A histidine sits in the middle of a helical surface on the putative RNase YutE, with a phenylalanine one turn before it and an alanine one turn after. Its ring offers a binder both a flat face to rest against and nitrogens for hydrogen bonding. The binder we follow here is a nanobody. All structures and outcomes below are predictions from a model, and none has been checked by experiment.

The target sequence is: MYFVDRSKIEKTLGFFEHQLALFDSQTDWQSEIGELALQRIGHLLIECILDTGNDMIDGFIMRDPGSYDDIMDILVDEKVVTEKEGDELKKLIAYRKTLVQQYLLADSGELYRLIKAHQTALQDFPKRIRSYLETELGPVSAFK

The starting nanobody is: EVQLVESGGGLVQAGGSLRLSCVASGITISNAFMAWYRQPPGNERDWVATIIGNVPAYADSVKGRFTVSRDNAKNTLYLQMNSLEPEDTATYYCWDFKDNIWGQGTLVTVSS

Predicted complex (target, then binder):
């Protein structure tokens, strides 16, 4: 029996979709506040992907990840996402260390270009997760 | 008890318009993080639009055609759907992020 917290995953995906929509709604992030907002959005996108990935791995009893990159590799191996999508998402995930631990080195222009370059993979990620959940667990109940 | 109740769905011809309503009870939706999703027959639930406060965001497939808004006095979220296409046929759901509560859905059928 799987231990998938489907409600938590859907909440994380809804938050992720909104963060991505906020990114897409703005083109000018050059002010000091704008750069901080962009960095936080990028950080939240990464965290949502990693949290969703961990919830999938734990809930479906997949192999244990050894690193953040390994989370994507597991999702690729289990055919949750495509290999191309996994490779693209790992490039964004790699920026997590800069945002969290090396924040004096964070470059909002580089982050903007990174998110933009992989925007389709980001947009498709919730669809891939939901498709896998539907296939393995059946449709989401309208009341819960 | 917290409830979200969608209404306003129905049958409409391509190019037509509908306005969906989502009435909230047991919670106040002013400034809340609310969204519209839809589930086409035989497919997964797709994001349509989000609103936080007065700031909306839209899926690419509905941009320029759909408008999300809310009426705080009526505790109601709206989705104005214009220039409807057969591909918009789906059950439409209202969603509240904070409590992770979904409505029962309202069916929209767009005929060609």

Residues are numbered sequentially along each chain, without an antibody numbering scheme. At the start, the target's His18 is surrounded by the nanobody's Phe33 from CDR1 and Thr50 and Ile52 from CDR2. Toward one end of the helix, CDR3 residues Trp95, Phe97, Lys98 and Asn100 cover the target's Ser7, Lys11, Gly14 and Phe15. In the other direction, framework residues Tyr37 and Trp47 meet the target's Glu17, and Trp47 also reaches Ala21.

Every mutation is made in the nanobody. Each mutant is built on, and compared with, the best design so far, which we call the working design.

In the A57E mutant, the predicted bond with the target is weaker than in the working design. Ala57, in CDR2, rests against the target's Ala21, a contact between two small nonpolar side chains. With glutamate there, the model cannot place the nanobody reliably, so we have no new contacts to read. A reasonable inference is that a carboxylate pays to shed its water beside this nonpolar patch and gets little back.

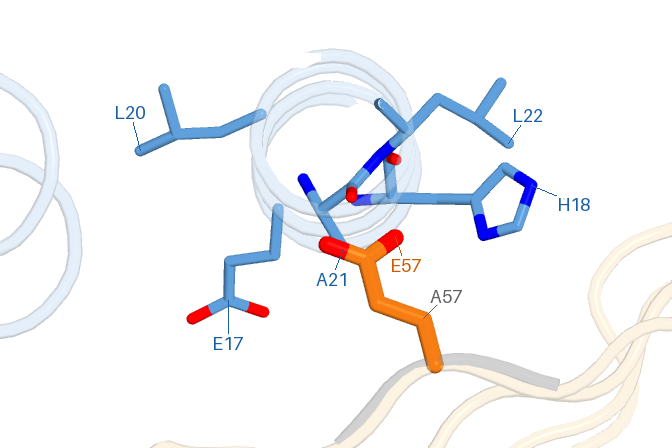
A57E is laid onto the earlier design's pose near Glu17, His18, Leu20, Ala21 and Leu22, with the old side chain gray, the new one orange and the target's residues blue. These views use one predicted model apiece and draw its polar contacts as dashes; the text goes by what most predictions agree on, which may be fewer bonds.

The predicted effect of F33N is to reduce engagement with the target. Phe33 in CDR1 lies against two target rings, Phe15 and His18. Asparagine is smaller and polar, and the mutant's docking is uncertain. Probably an amide cannot replace the broad surface that a phenyl ring presents to these neighbours.

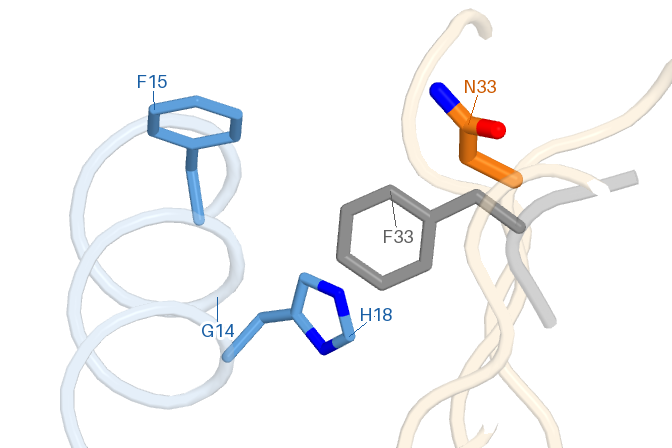
F33N is shown with the target's Gly14, Phe15 and His18.

F33V is expected to weaken binding. Valine keeps the position hydrophobic, but it is short and branched, and again no dependable pose emerges. Taken with the asparagine result, this suggests that nonpolar character is not enough: spanning the target's Phe15 and His18 seems to need the reach or flatness of a ring. The starting nanobody remains the working design.

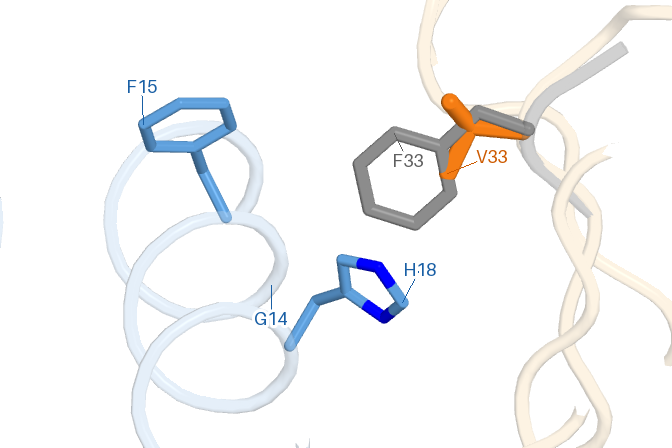
F33V is overlaid on the earlier pose beside the target's Gly14, Phe15 and His18.

With I52K, predicted binding moves sharply upward. Ile52 in CDR2 packs against the target's His18, and Lys52 does the same. A lysine can lay its methylene groups along a ring while keeping its charged tip in water, which may suit this spot, but the nearly unchanged contact does not explain so large a gain. I52K enters the working design. In this updated complex, the nanobody's Thr50 also hydrogen-bonds to His18, and the backbone of Phe97 to the target's Lys11.

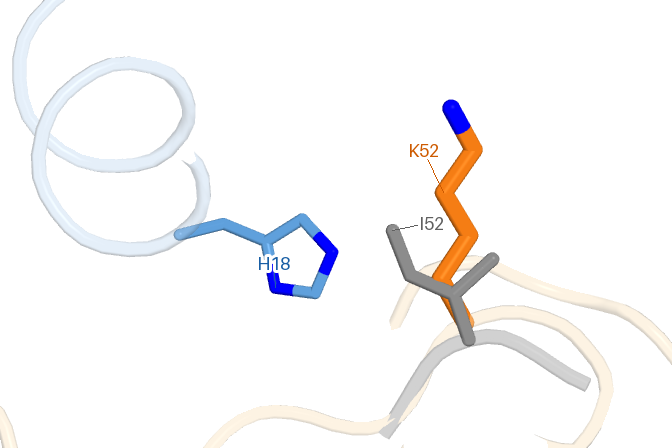
I52K is shown next to the target's His18.

All told, the F97Y mutant is predicted to bind about as well as the working design. Phe97 in CDR3 leans on the target's Lys11 and Phe15. Tyrosine preserves both contacts, although the backbone hydrogen bond to Lys11 is not seen in this mutant. The shared ring appears to do the work, with no evident benefit from the hydroxyl. We keep phenylalanine.

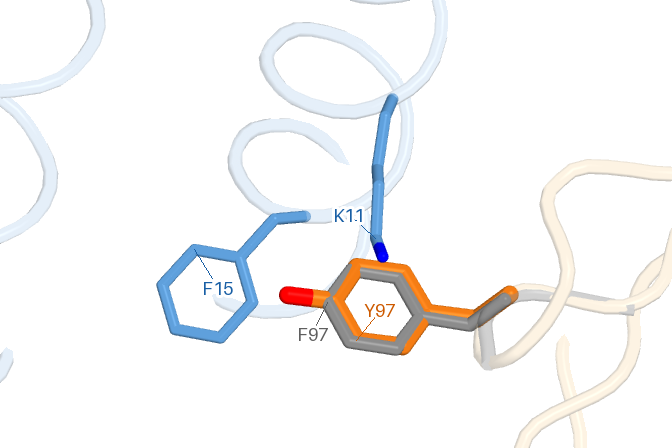
F97Y is shown with the target's Lys11 and Phe15.

In the F97E mutant, the modelled association is far weaker than in the working design. One might expect a glutamate to pair with the target's Lys11, yet the model finds no trustworthy arrangement for the complex. Remember that lysine has a hydrocarbon stem as well as a charge. The ring at 97 probably matters because it covers that stem and Phe15 together, which a carboxylate does poorly.

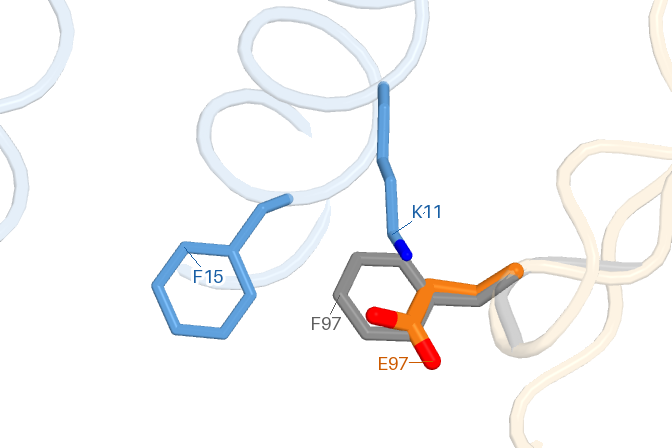
F97E is superimposed on the earlier pose, alongside the target's Lys11 and Phe15.

T50N greatly reduces predicted engagement. Thr50 in CDR2 both packs against the target's His18 and hydrogen-bonds to it. Asparagine can make hydrogen bonds too, but its polar atoms lie farther from the backbone, and it lacks threonine's methyl group. The mutant's pose is unresolved, so we can only infer that this site depends on a close geometric fit.

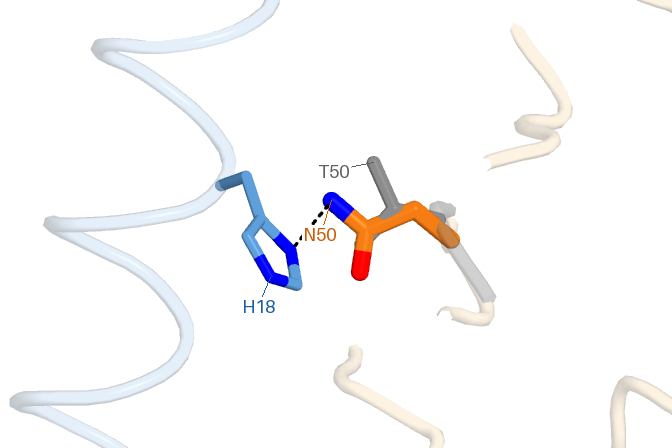
T50N is shown beside the target's His18.

F97D+N100Q is expected to weaken binding severely. Both positions are in CDR3. The first mutation removes the ring that covers the target's Lys11 and Phe15. The second lengthens Asn100, which hydrogen-bonds to the target's Ser7, backbone included, and rests on Lys11. No convincing pose results. Given the glutamate result, Asp97 could account for the loss unaided, but this pair cannot tell us what Gln100 contributes.

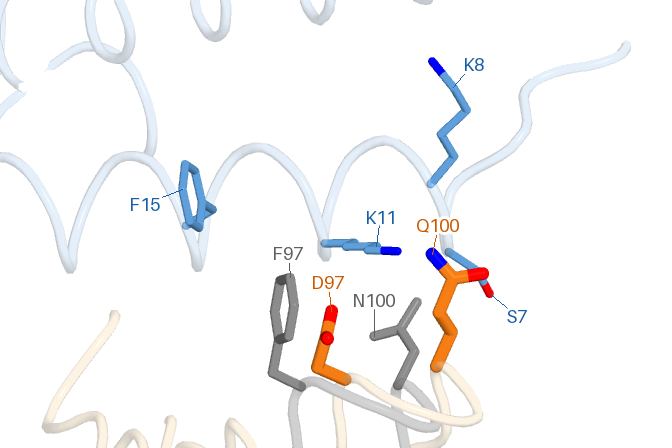
F97D+N100Q is shown with the target's Ser7, Lys8, Lys11 and Phe15.

For F97R, the direction of predicted binding is steeply downward. Arginine is large and has a flat end, but it would bring a positive charge close to the target's Lys11, and the model again fails to settle on a binding mode. Since both signs of charge fare badly at 97 while tyrosine is tolerated, loss of the aromatic ring is the simplest common explanation.

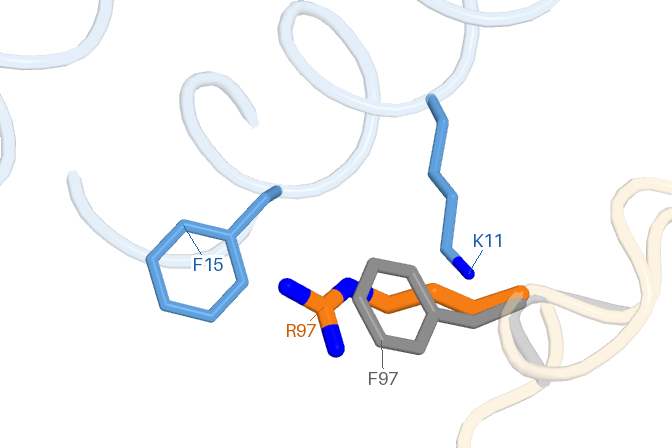
F97R is placed on the earlier pose near the target's Lys11 and Phe15.

Overall, the V55I mutant is predicted to bind much as the working design does. Val55 in CDR2 only grazes the target's His18 and Leu22, and isoleucine makes no persistent contact. An extra carbon at the rim of the interface apparently finds nothing to fill, and valine stays.

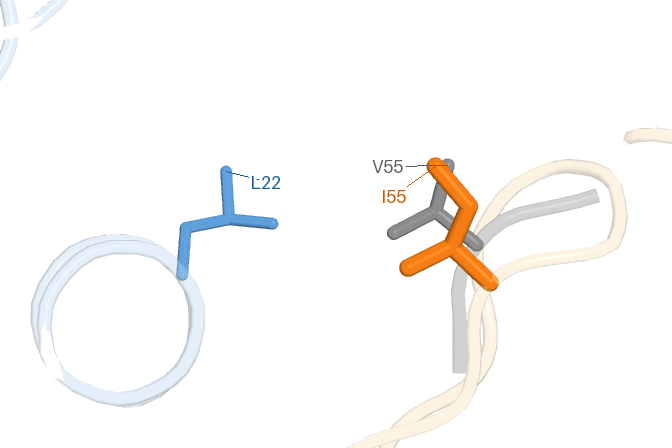
V55I is shown near the target's Leu22.

In the F33R mutant, the computed interaction is far weaker than in the working design. Arginine has the length that asparagine and valine lack, but it would put a flexible, charged group where the phenyl ring meets the target's Phe15 and His18. Its pose is uncertain too. These substitutions all point toward a need for a large nonpolar ring at 33.

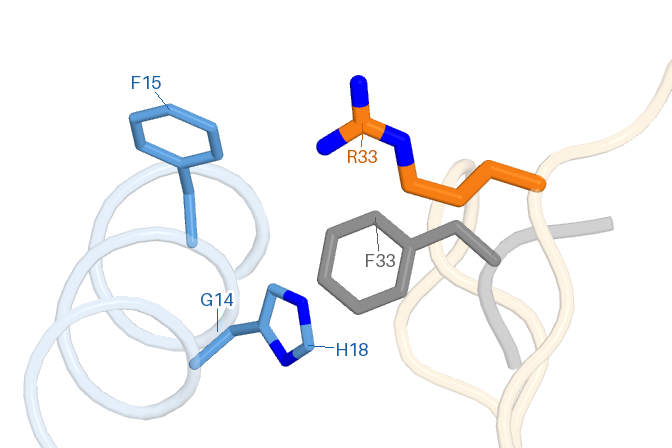
F33R is shown with the target's Gly14, Phe15 and His18.

V55G reduces predicted engagement with the target. Glycine gives up valine's light touch on the target's His18 and Leu22, but isoleucine also lacks a lasting contact and costs nothing, so contacts do not explain the difference. Perhaps a branched side chain helps hold CDR2 in shape, whereas glycine leaves the loop too flexible.

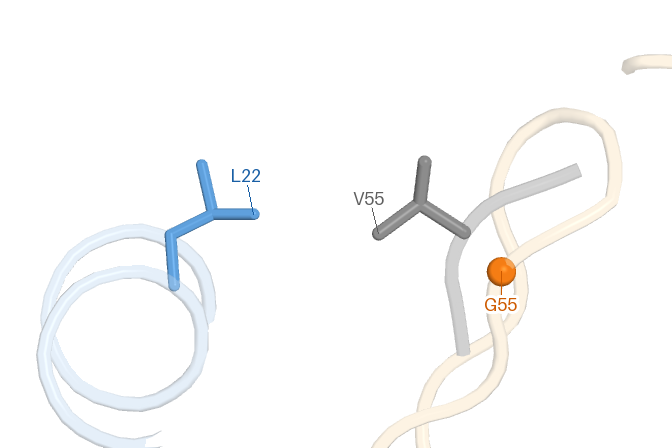
V55G is shown near the target's Leu22.

K98E is expected to improve binding. Residue 98 in CDR3 hydrogen-bonds to the target's Lys11 through its backbone, both before and after the mutation. No salt bridge appears, so the likely explanation is longer-range electrostatics: a positive charge near Lys11 has become a negative one. Notice the contrast with position 97, where an acid displaces a packing ring. Here there is no such packing to lose. K98E joins I52K in the working design.

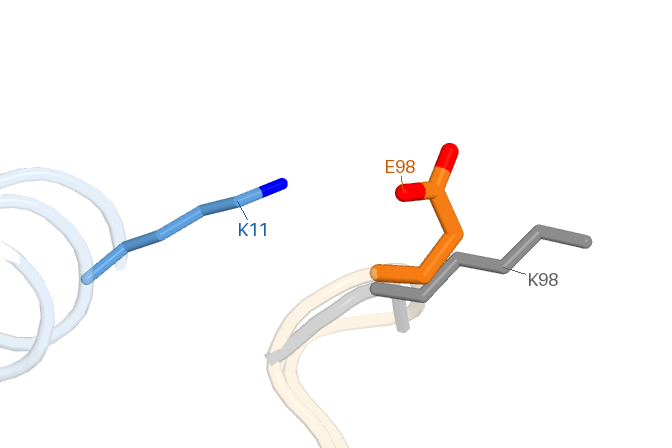
K98E is shown beside the target's Lys11.

With N100D, predicted binding turns strongly downward. Aspartate has almost the same shape as asparagine, and it still hydrogen-bonds to the target's Ser7 and packs against Ser7 and Lys11. What disappears is the bond to the Ser7 backbone. An amide can donate a hydrogen to a backbone carbonyl and a carboxylate cannot, which plausibly explains the loss. The target's nearby Glu10 may also disfavor the added charge.

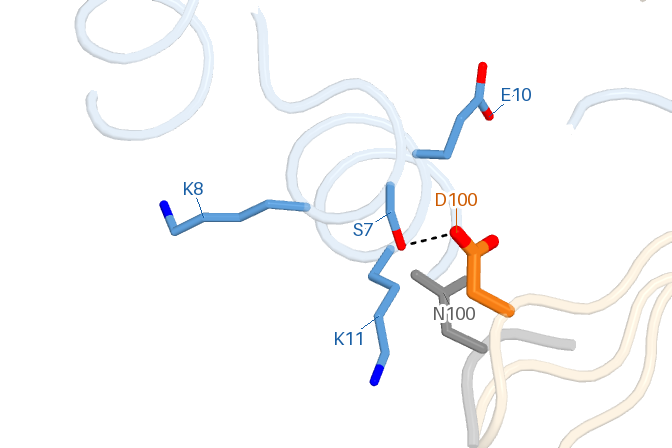
N100D is shown among the target's Ser7, Lys8, Glu10 and Lys11.

On balance, the S30E mutant is predicted to bind no differently. Position 30 lies in CDR1, but neither serine nor glutamate keeps in contact with the target. Adding negative charge this far from the interface seems to achieve nothing, and the mutation is not retained.

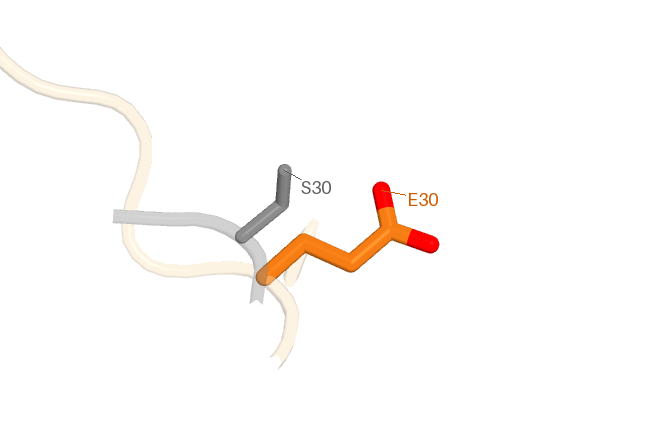
S30E is shown alone, as no target residue is close enough to be drawn.

In the A57L+F97Y mutant, the predicted bond with the target is stronger than in the working design. Ala57 by now only brushes the target's Ala21, whereas Leu57 packs against both Ala21 and Leu22. Tyr97 keeps the contacts with Lys11 and Phe15, this time including the backbone hydrogen bond. Elsewhere, the nanobody's Tyr37 gains packing against the target's Glu17, and Lys52 loses its contact with His18.

Because F97Y alone was neutral, leucine's better coverage of the nonpolar patch is the likelier source of the gain. However, that comparison preceded K98E, and A57L has not been tried alone, so the credit stays with the pair. Both mutations pass into the working design.

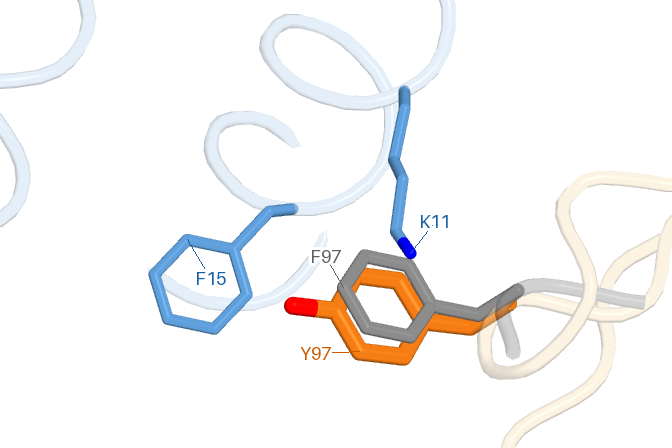
The F97Y mutation of this pair is shown with the target's Lys11 and Phe15.

L57Q+E98D greatly reduces predicted engagement. Gln57 still touches the target's Ala21 but loses Leu22. Asp98 keeps the negative charge, yet makes only faint contact with the target's Lys11, without the backbone hydrogen bond. The bond between the nanobody's Thr50 and the target's His18 also goes. The interface thus seems to loosen at both ends and in the middle, and we cannot divide the loss between the two mutations. Neither is kept.

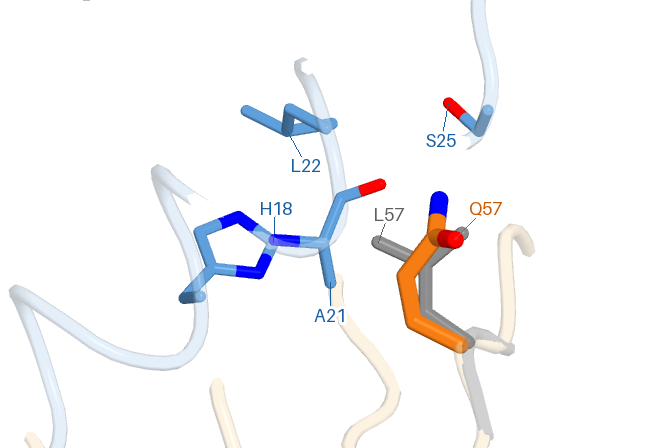
L57Q is shown with the target's His18, Ala21, Leu22 and Ser25.

The best design overall is therefore I52K+A57L+F97Y+K98E. It is predicted to bind far better than the starting nanobody, and its interface is modelled with confidence. Its unmutated framework also reaches a second part of the target: Gln39 hydrogen-bonds to Glu134, Glu44 lies against Arg130 and Ser131, Arg45 against Val140, and Gln104 against Phe143.

The final sequence is: EVQLVESGGGLVQAGGSLRLSCVASGITISNAFMAWYRQPPGNERDWVATIKGNVPLYADSVKGRFTVSRDNAKNTLYLQMNSLEPEDTATYYCWDYEDNIWGQGTLVTVSS

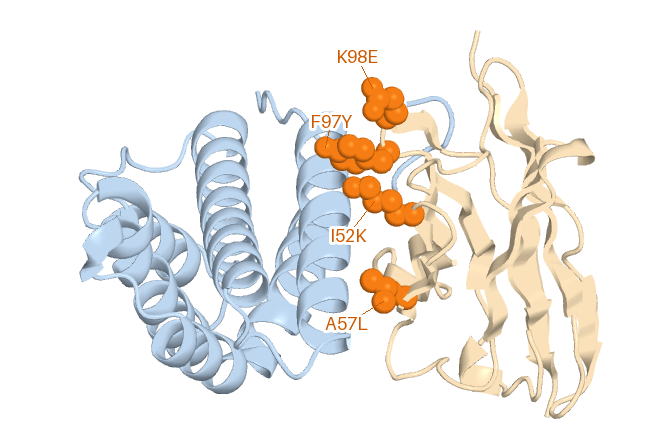
The whole final complex is shown with the target pale blue, the nanobody pale orange and the side chains that differ from the start as orange spheres.

What, then, does this target want? The predictions favor a binder that follows the helix from Ser7 to Leu22 with aromatic rings over its middle: phenylalanine at 33 against the target's Phe15 and His18, and phenylalanine or tyrosine at 97 against Lys11 and Phe15. They favor threonine at 50 for His18 and asparagine at 100 for Ser7. Lysine is preferred to isoleucine at 52, for reasons the contacts leave open. Glutamate suits 98 near Lys11, and leucine at 57, supported only in combination, covers Ala21 and Leu22. The nanobody's Tyr37, Trp47 and Trp95 persist in the interface, though their importance is untested.

The predictions argue against small or charged replacements for the rings at 33 and 97, polar side chains at 57, and glycine at 55. They also warn that apparently conservative swaps at the hydrogen-bonding positions 50 and 100 can be very costly. Charge appears useful where it complements the target without displacing a packing contact or a hydrogen-bond donor.